The target was a Tat pathway signal sequence domain protein from Gammaproteobacteria, or possibly one domain of it. Its site was a surface of β-strands and neighbouring loops, where hydrophobic side chains lay among charged and polar ones.

Target sequence: MLTRATVAALGLFLAASAMAQTDSDSSPDQDARAAAASDPTSMSRDSDEASPPDDEPSGGVRAARSAGGIEVELNKLEPVDGACRAYLVTQNLTESRFESVSLDVVMFDNDGIVARRLAVQIAPMPPTKTGLKVFDIQDLACDDIGQLLLNNVIECRTDTGGRDDCLSLLSVSQRGSVPFIK

Starting binder, a 64-residue miniprotein: NPQDLFFEYEEFEKVFDAEEFFEYLKENGLDFVVEGGYLEVSAKDQKRFFELFNRFLEEYRKRQ

Predicted complex (target, then binder):
């Protein structure tokens, strides 16, 4: 009998594994900054991008972050045998539980030519949680990747049904030198 | 805007032995819960989790 020991069996075997990181600004809670109001200069500006709900000059991508969207960060590219391994850190800033979010992702080489195109599943994403997705880009060295593009959303479905606005909810970014754009 | 971490066990198995990683986390004093095929870590421990994860991953690759 494998470990099904407690009423709250800590889970079966599935219950045991771990990962990933976020740099989303280990945000000092939004509040903390504003409350500190000890900011002598109004914007110490730039002193942190933590939660200025930018009213906008900057366009839709930032609005999605402000308004409770989905953030996807290309966190790491790692050479592995025969492939380049990508690590995506996801944040669900909405109240929706996403059961499927399949992304059409295009990889360009360093000359700007399409080198690969993949469907990448980033669900399940429970509300208000940070997650990790790992996938390998076969037959393409990490150094040969010049850019990733979120081209479209192939499927987007929540526990209450499908949505057709998910591309507008998504913001993408990168931690390293390879851009991830939408 | 840190959130609690909610990671599928199977994502870790793509990169290393998950049971060995859990022991590493325990040895380094990180609190976590494993339930229902997910690892959960509190938002307050997020930065330390990623530090331990990257360190473990680096050491794991040296042995492969």
């Amino acid at each position: 009998m494998l470990t099904r020991a407690t009423v709250a069996a800590l889970g079966l075997f599935l219950a045991a594994s771990a990962m990933a990181q976020t740099d989303s600004d280990s945000s000092p809670d939004q509040d903390a900054r504003a409350a500190a109001a000890s900011d002598p200069t109004s914007m110490s500006r730039d002193s942190d991008e933590a939660s200025p709900p930018d009213d906008e000059p900057s366009g839709g991508v930032r609005a999605a972050r402000s308004a409770g969207g989905i953030e996807v960060e290309l966190n790491k590219l790692e050479p592995v045998d025969g492939a380049c391994r990508a690590y995506l850190v996801t944040q669900n800033l909405t109240e929706s539980r996403f059961e499927s979010v399949s992304l059409d992702v295009v990889m360009f080489d360093n000359d700007g030519i399409v080198a690969r195109r993949l469907a990448v599943q980033i669900a399940p994403m429970p509300p208000t949680k940070t997650g990790l997705k790992v996938f390998d880009i076969q037959d393409l060295a990490c150094d040969d990747i010049g850019q990733l593009l979120l081209n479209n959303v192939i499927e987007c479905r929540t526990d209450t049904g499908g949505r057709d606005d998910c591309l507008s909810l998504l913001s993408v970014s990168q931690r390293g030198s390879v851009p991830f754009i939408k | 805007n840190p959130q609690d971490l909610f990671f599928e066990y199977e994502e870790f198995e793509k990169v290393f032995d998950a049971e060995e990683f859990f022991e590493y986390l325990k040895e380094n004093g990180l609190d976590f819960v494993v339930e229902g095929g997910y690892l959960e870590v509190s938002a307050k421990d997020q930065k330390r989790f990623f530090e331990l994860f990257n360190r473990f991953l680096e050491e794991y690759r040296k042995r492969q």

All the structures and binding outcomes described here were computed predictions, not measurements.

In the starting complex, the binder's N-terminal loop and first strand ran alongside a target strand, with Asp4 and Phe6 making backbone hydrogen bonds to target Thr130. Binder Asp4 formed a salt bridge with target Lys129, and binder Glu8 and Glu11 did so with target Lys133. Binder Val15 and Phe53 rested on target Tyr87, while binder Arg61 paired with target Glu78. Each mutant was built on, and compared with, the template, meaning the best design so far.

The F50W/E58D mutant scored above the starting design. In the binder's third helix, Phe50 had made no lasting contact with the target, whereas Trp50 lay against target Val89 and Leu132. Position 58 stayed clear of the target with either acid. As the binder repositioned, its Phe53 also reached target Leu132 and its Phe7 left target Thr130. The larger indole ring plausibly covered a hydrophobic patch that phenylalanine had not reached, although neither mutation was tested alone. This mutant became the template.

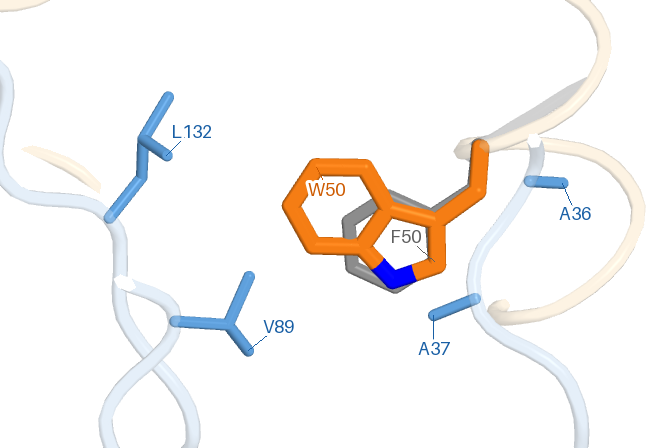
F50W near target Val89 and Leu132, with the old side chain in gray, the new one in orange and target residues in blue. In every panel, a dashed line is a polar contact in that particular model; only those that persist from model to model count as bonds in the text.

L5I/F7I came out ahead in the prediction. In the binder's first strand, position 5 still touched target Thr130, and position 7 still touched target Gly131 and Leu132. The binder moved, but these unchanged contacts did not explain the gain. Isoleucine is β-branched and favors extended backbones, so it may have steadied the strand that paired with the target. Both mutations joined the template.

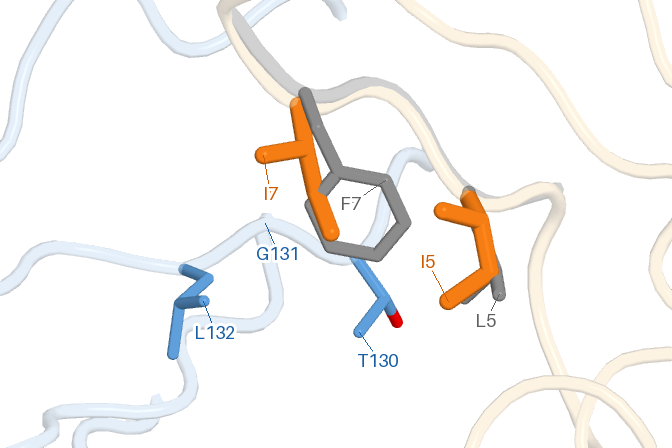
L5I and F7I beside target Thr130, Gly131 and Leu132.

G29L/R55Y was predicted to be neutral. Binder position 29, in a loop, and position 55, in the third helix, made no persistent target contact before or after. The added hydrophobic bulk found no partner, and the template was kept.

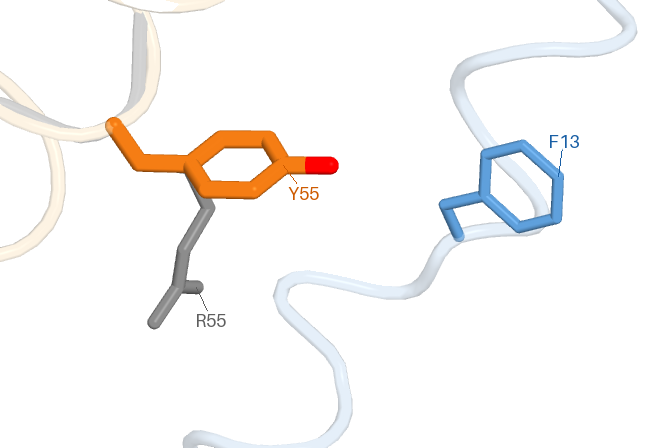
R55Y, with target Phe13 shown nearby.

Y9F/N28R scored level with the template and was not adopted. It removed a hydroxyl from the binder's first helix and added a positive charge to the second, at positions that engaged the target in neither form.

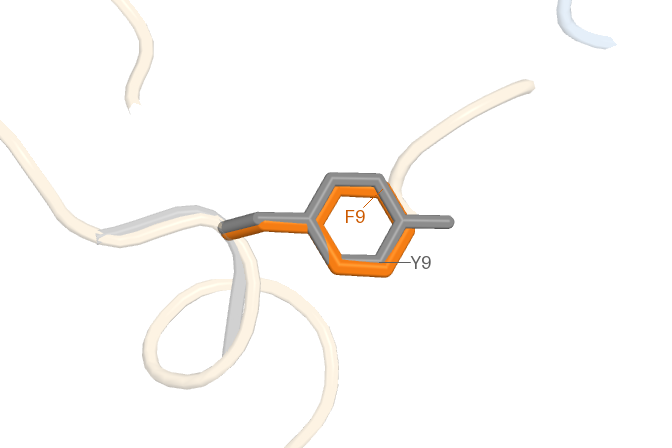
Y9F, with no target residue close enough to be drawn.

For V15L/K47R, predicted affinity was essentially unchanged. Leu15, in the binder's first helix, met the same target residues as valine had: Arg85, Tyr87 and Val134. Either aliphatic side chain apparently suited this spot, while position 47 in the third helix remained out of contact. Hydrogen bonds from binder Lys14 to target Arg85 and from binder Asn54 to target Lys76 disappeared at no evident net cost. The template stood.

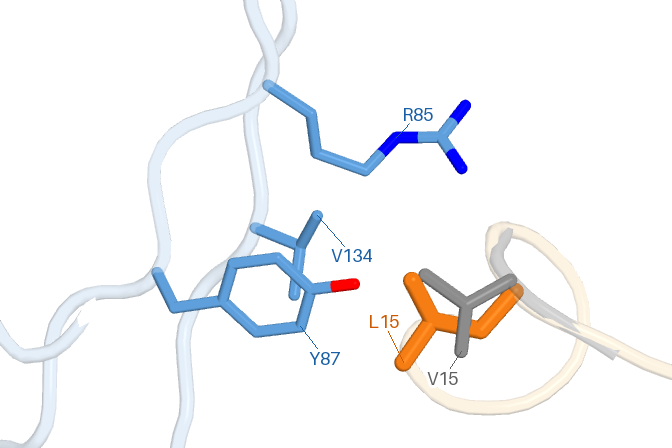
V15L among target Arg85, Tyr87 and Val134.

E11Q/W50D scored far below the template and was discarded. The mutant could not be placed on the target with any confidence, so only the old contacts offered clues. Glu11, in the binder's first helix, had lain against target Lys133, formed a salt bridge with it and hydrogen-bonded to the backbone of target Val134. Glutamine has a similar shape but lacks the charge. Meanwhile, a small, charged aspartate was a poor chemical match for target Val89 and Leu132, which Trp50 had covered. Either mutation, or both, could have caused the drop.

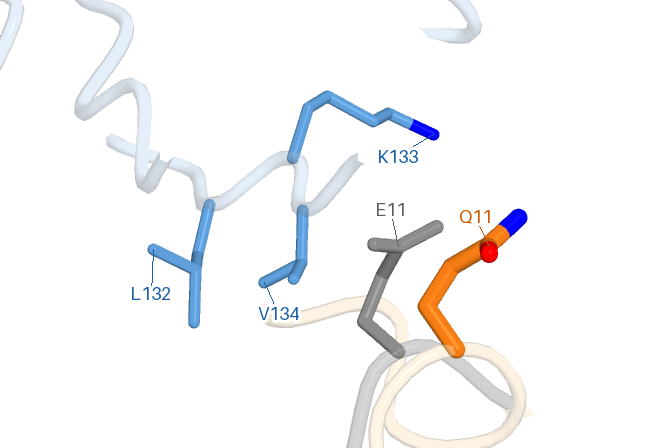
E11Q, overlaid on the template's pose, with target Leu132, Lys133 and Val134.

D4E/R55V came out even in the prediction, leaving the template in place. In the binder's N-terminal loop, Glu4 retained both the salt bridge to target Lys129 and the backbone hydrogen bond to target Thr130, suggesting room for an acid of either length. Binder position 55 again had no partner, and the bond from binder Asn54 to target Lys76 was lost.

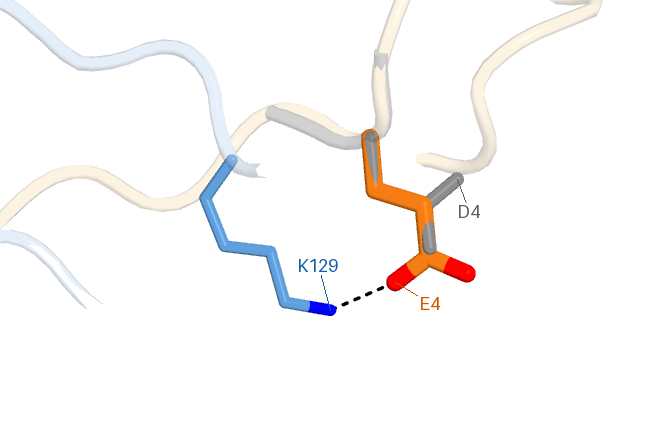
D4E next to target Lys129.

Q3W/E8Y underperformed in silico and was not carried forward. Gln3, in the binder's N-terminal loop, had hydrogen-bonded to target Thr130 and to the backbones of target Asn92 and Thr130. Trp3 still touched target Thr128 and Lys129 and reached Gln91 and Leu93 as well, but made none of those bonds. In the binder's first strand, Tyr8 stayed against target Pro124 but lacked the salt bridge from Glu8 to target Lys133. Aromatic packing seemed a poor exchange for these polar interactions, though the share of each mutation was unknown.

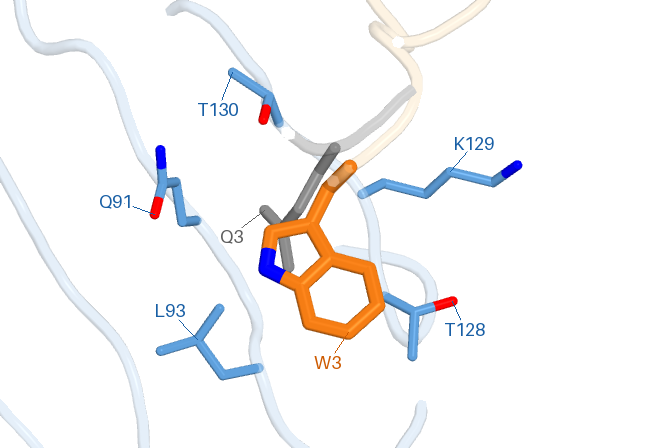
Q3W with target Gln91, Leu93, Thr128, Lys129 and Thr130.

Y9K/D17P scored about the same as the template, which was retained. It put a positive charge in the binder's first helix and a rigid proline in the following loop, where neither the old nor the new residues held on to the target. Binder Asn54 again let go of target Lys76.

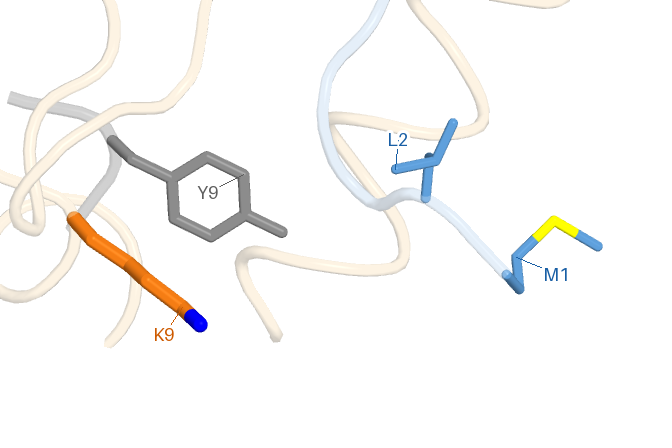
Y9K, with target Met1 and Leu2 shown nearby.

The prediction for K26L/G29A was neutral, so the template did not change. Both mutations made the binder's second helix and the adjoining loop more hydrophobic, but neither position had a stable target contact before or after.

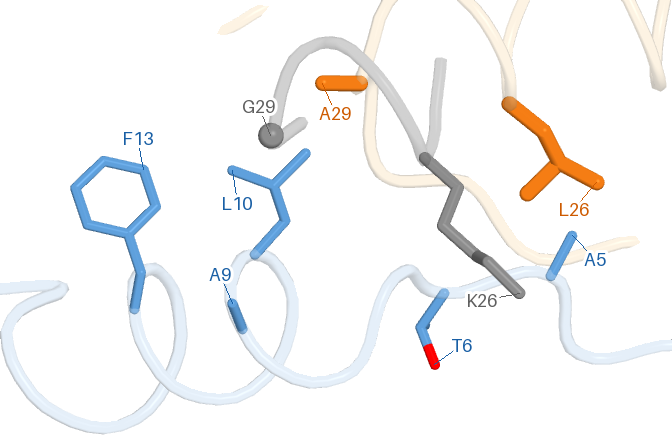
K26L and G29A with target Ala5, Thr6, Ala9, Leu10 and Phe13.

Q46N/R48A performed on a par with the template in silico and was set aside. In the binder's third helix, Asn46 only grazed target Thr130, as glutamine had, and position 48 had no partner with or without its charge. Elsewhere, binder Asp4 gained packing against target Lys129, while binder Asn54 lost its bond to target Lys76.

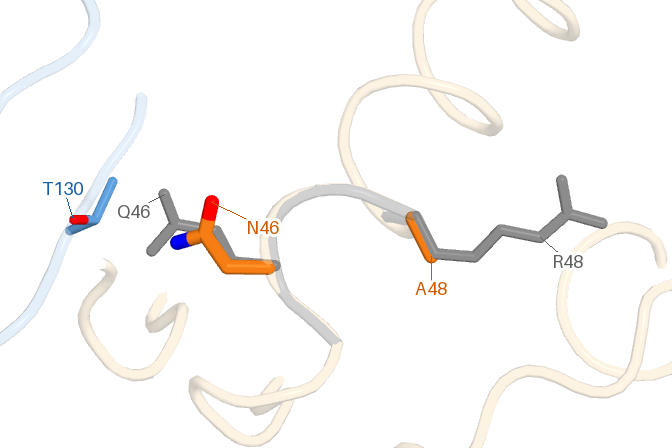
Q46N and R48A with target Thr130.

With D31F/V34D, predicted affinity was neither higher nor lower to any clear degree. Binder position 31, in a loop, and position 34, in the second strand, stayed out of regular contact. Target Lys129 gained packing from binder Asp4 and a salt bridge from binder Glu40, yet these additions did not displace the template.

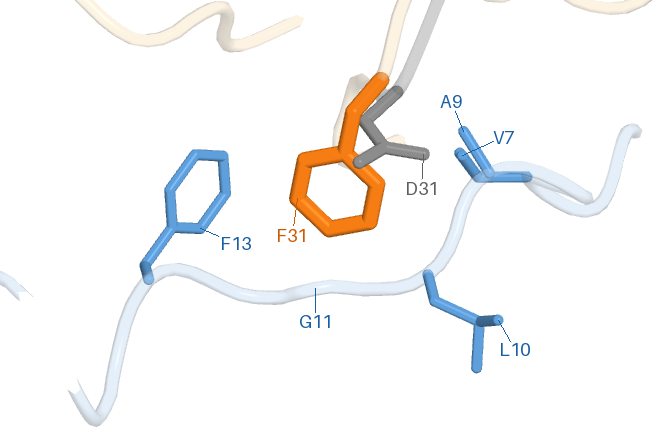
D31F with target Val7, Ala9, Leu10, Gly11 and Phe13.

E11M/G37I was predicted to be strongly deleterious and was dropped. Binder Met11 leaned on target Leu132 and Val134, giving up glutamate's salt bridge to Lys133 and its hydrogen bond to the Val134 backbone. Binder Asn54 also lost target Lys76. Since Trp50 was still present, the result strengthened the inference that position 11 needed its negative charge. However, although binder position 37 had no target contact in either form, replacing a loop glycine with isoleucine could have strained the fold.

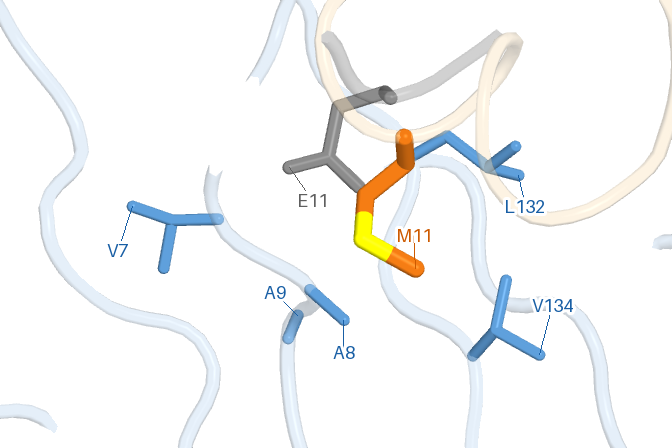
E11M with target Leu132 and Val134, along with Val7, Ala8 and Ala9.

N28L/K47H came out neither ahead nor behind in the prediction, and the template remained. These positions, in the binder's second and third helices, formed no sustained target contacts with either the old or the new side chains.

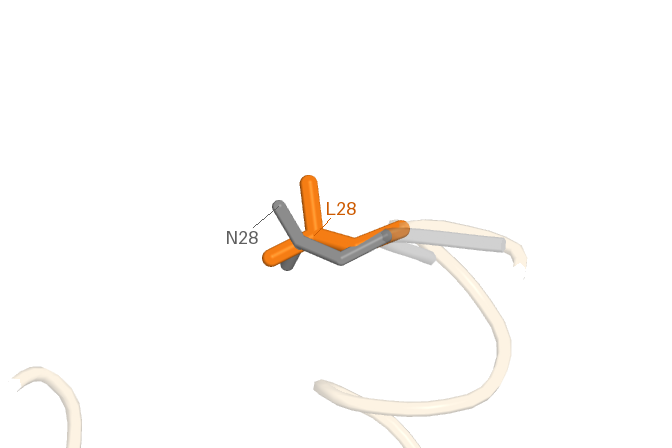
N28L, with no target residue within drawing range.

K26D/K47Y was also predicted to be neutral and was not kept. Reversing the charge at position 26, in the binder's second helix, created no contact. In the third helix, Tyr47 reached target Leu10, which lysine had not, but this contact outside the main site came with no net benefit.

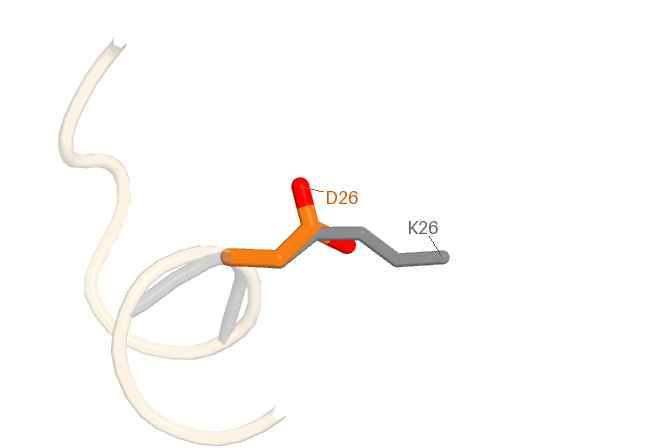
K26D, with no target residue near enough to be shown.

The best design overall was therefore L5I/F7I/F50W/E58D, which scored far above the starting binder and had a confidently predicted interface.

Final sequence: NPQDIFIEYEEFEKVFDAEEFFEYLKENGLDFVVEGGYLEVSAKDQKRFWELFNRFLDEYRKRQ

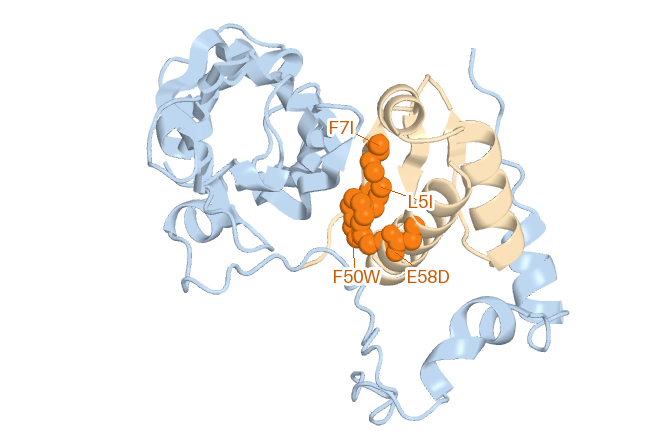
The whole final complex, with the target in pale blue, the binder in pale orange and the side chains that differ from the start as orange spheres.

Taken together, the predictions favored a binder that paired its backbone with target Thr130 and carried isoleucines at positions 5 and 7, against target Thr130, Gly131 and Leu132, with Phe6 on target Pro126 and Lys129. They also favored hydrophobic cover for the neighbouring strands: a large aromatic such as Trp50 over target Val89 and Leu132, with binder Phe53, Leu57 and a valine or leucine at position 15 around target Tyr87.

Around this packing, the favored designs kept a hydrogen-bonding Gln3, either acid at position 4 for target Lys129, glutamates at 8 and 11 for target Lys133, and Arg61 for target Glu78. The bond from binder Asn54 to target Lys76 appeared dispensable, and most changes away from the interface made little difference. Because mutations came in pairs, the warnings remained inferences: the predictions argued against removing the charge at 11, putting an acid at 50, trading the polar residues at 3 and 8 for aromatics, and possibly adding bulk at Gly37.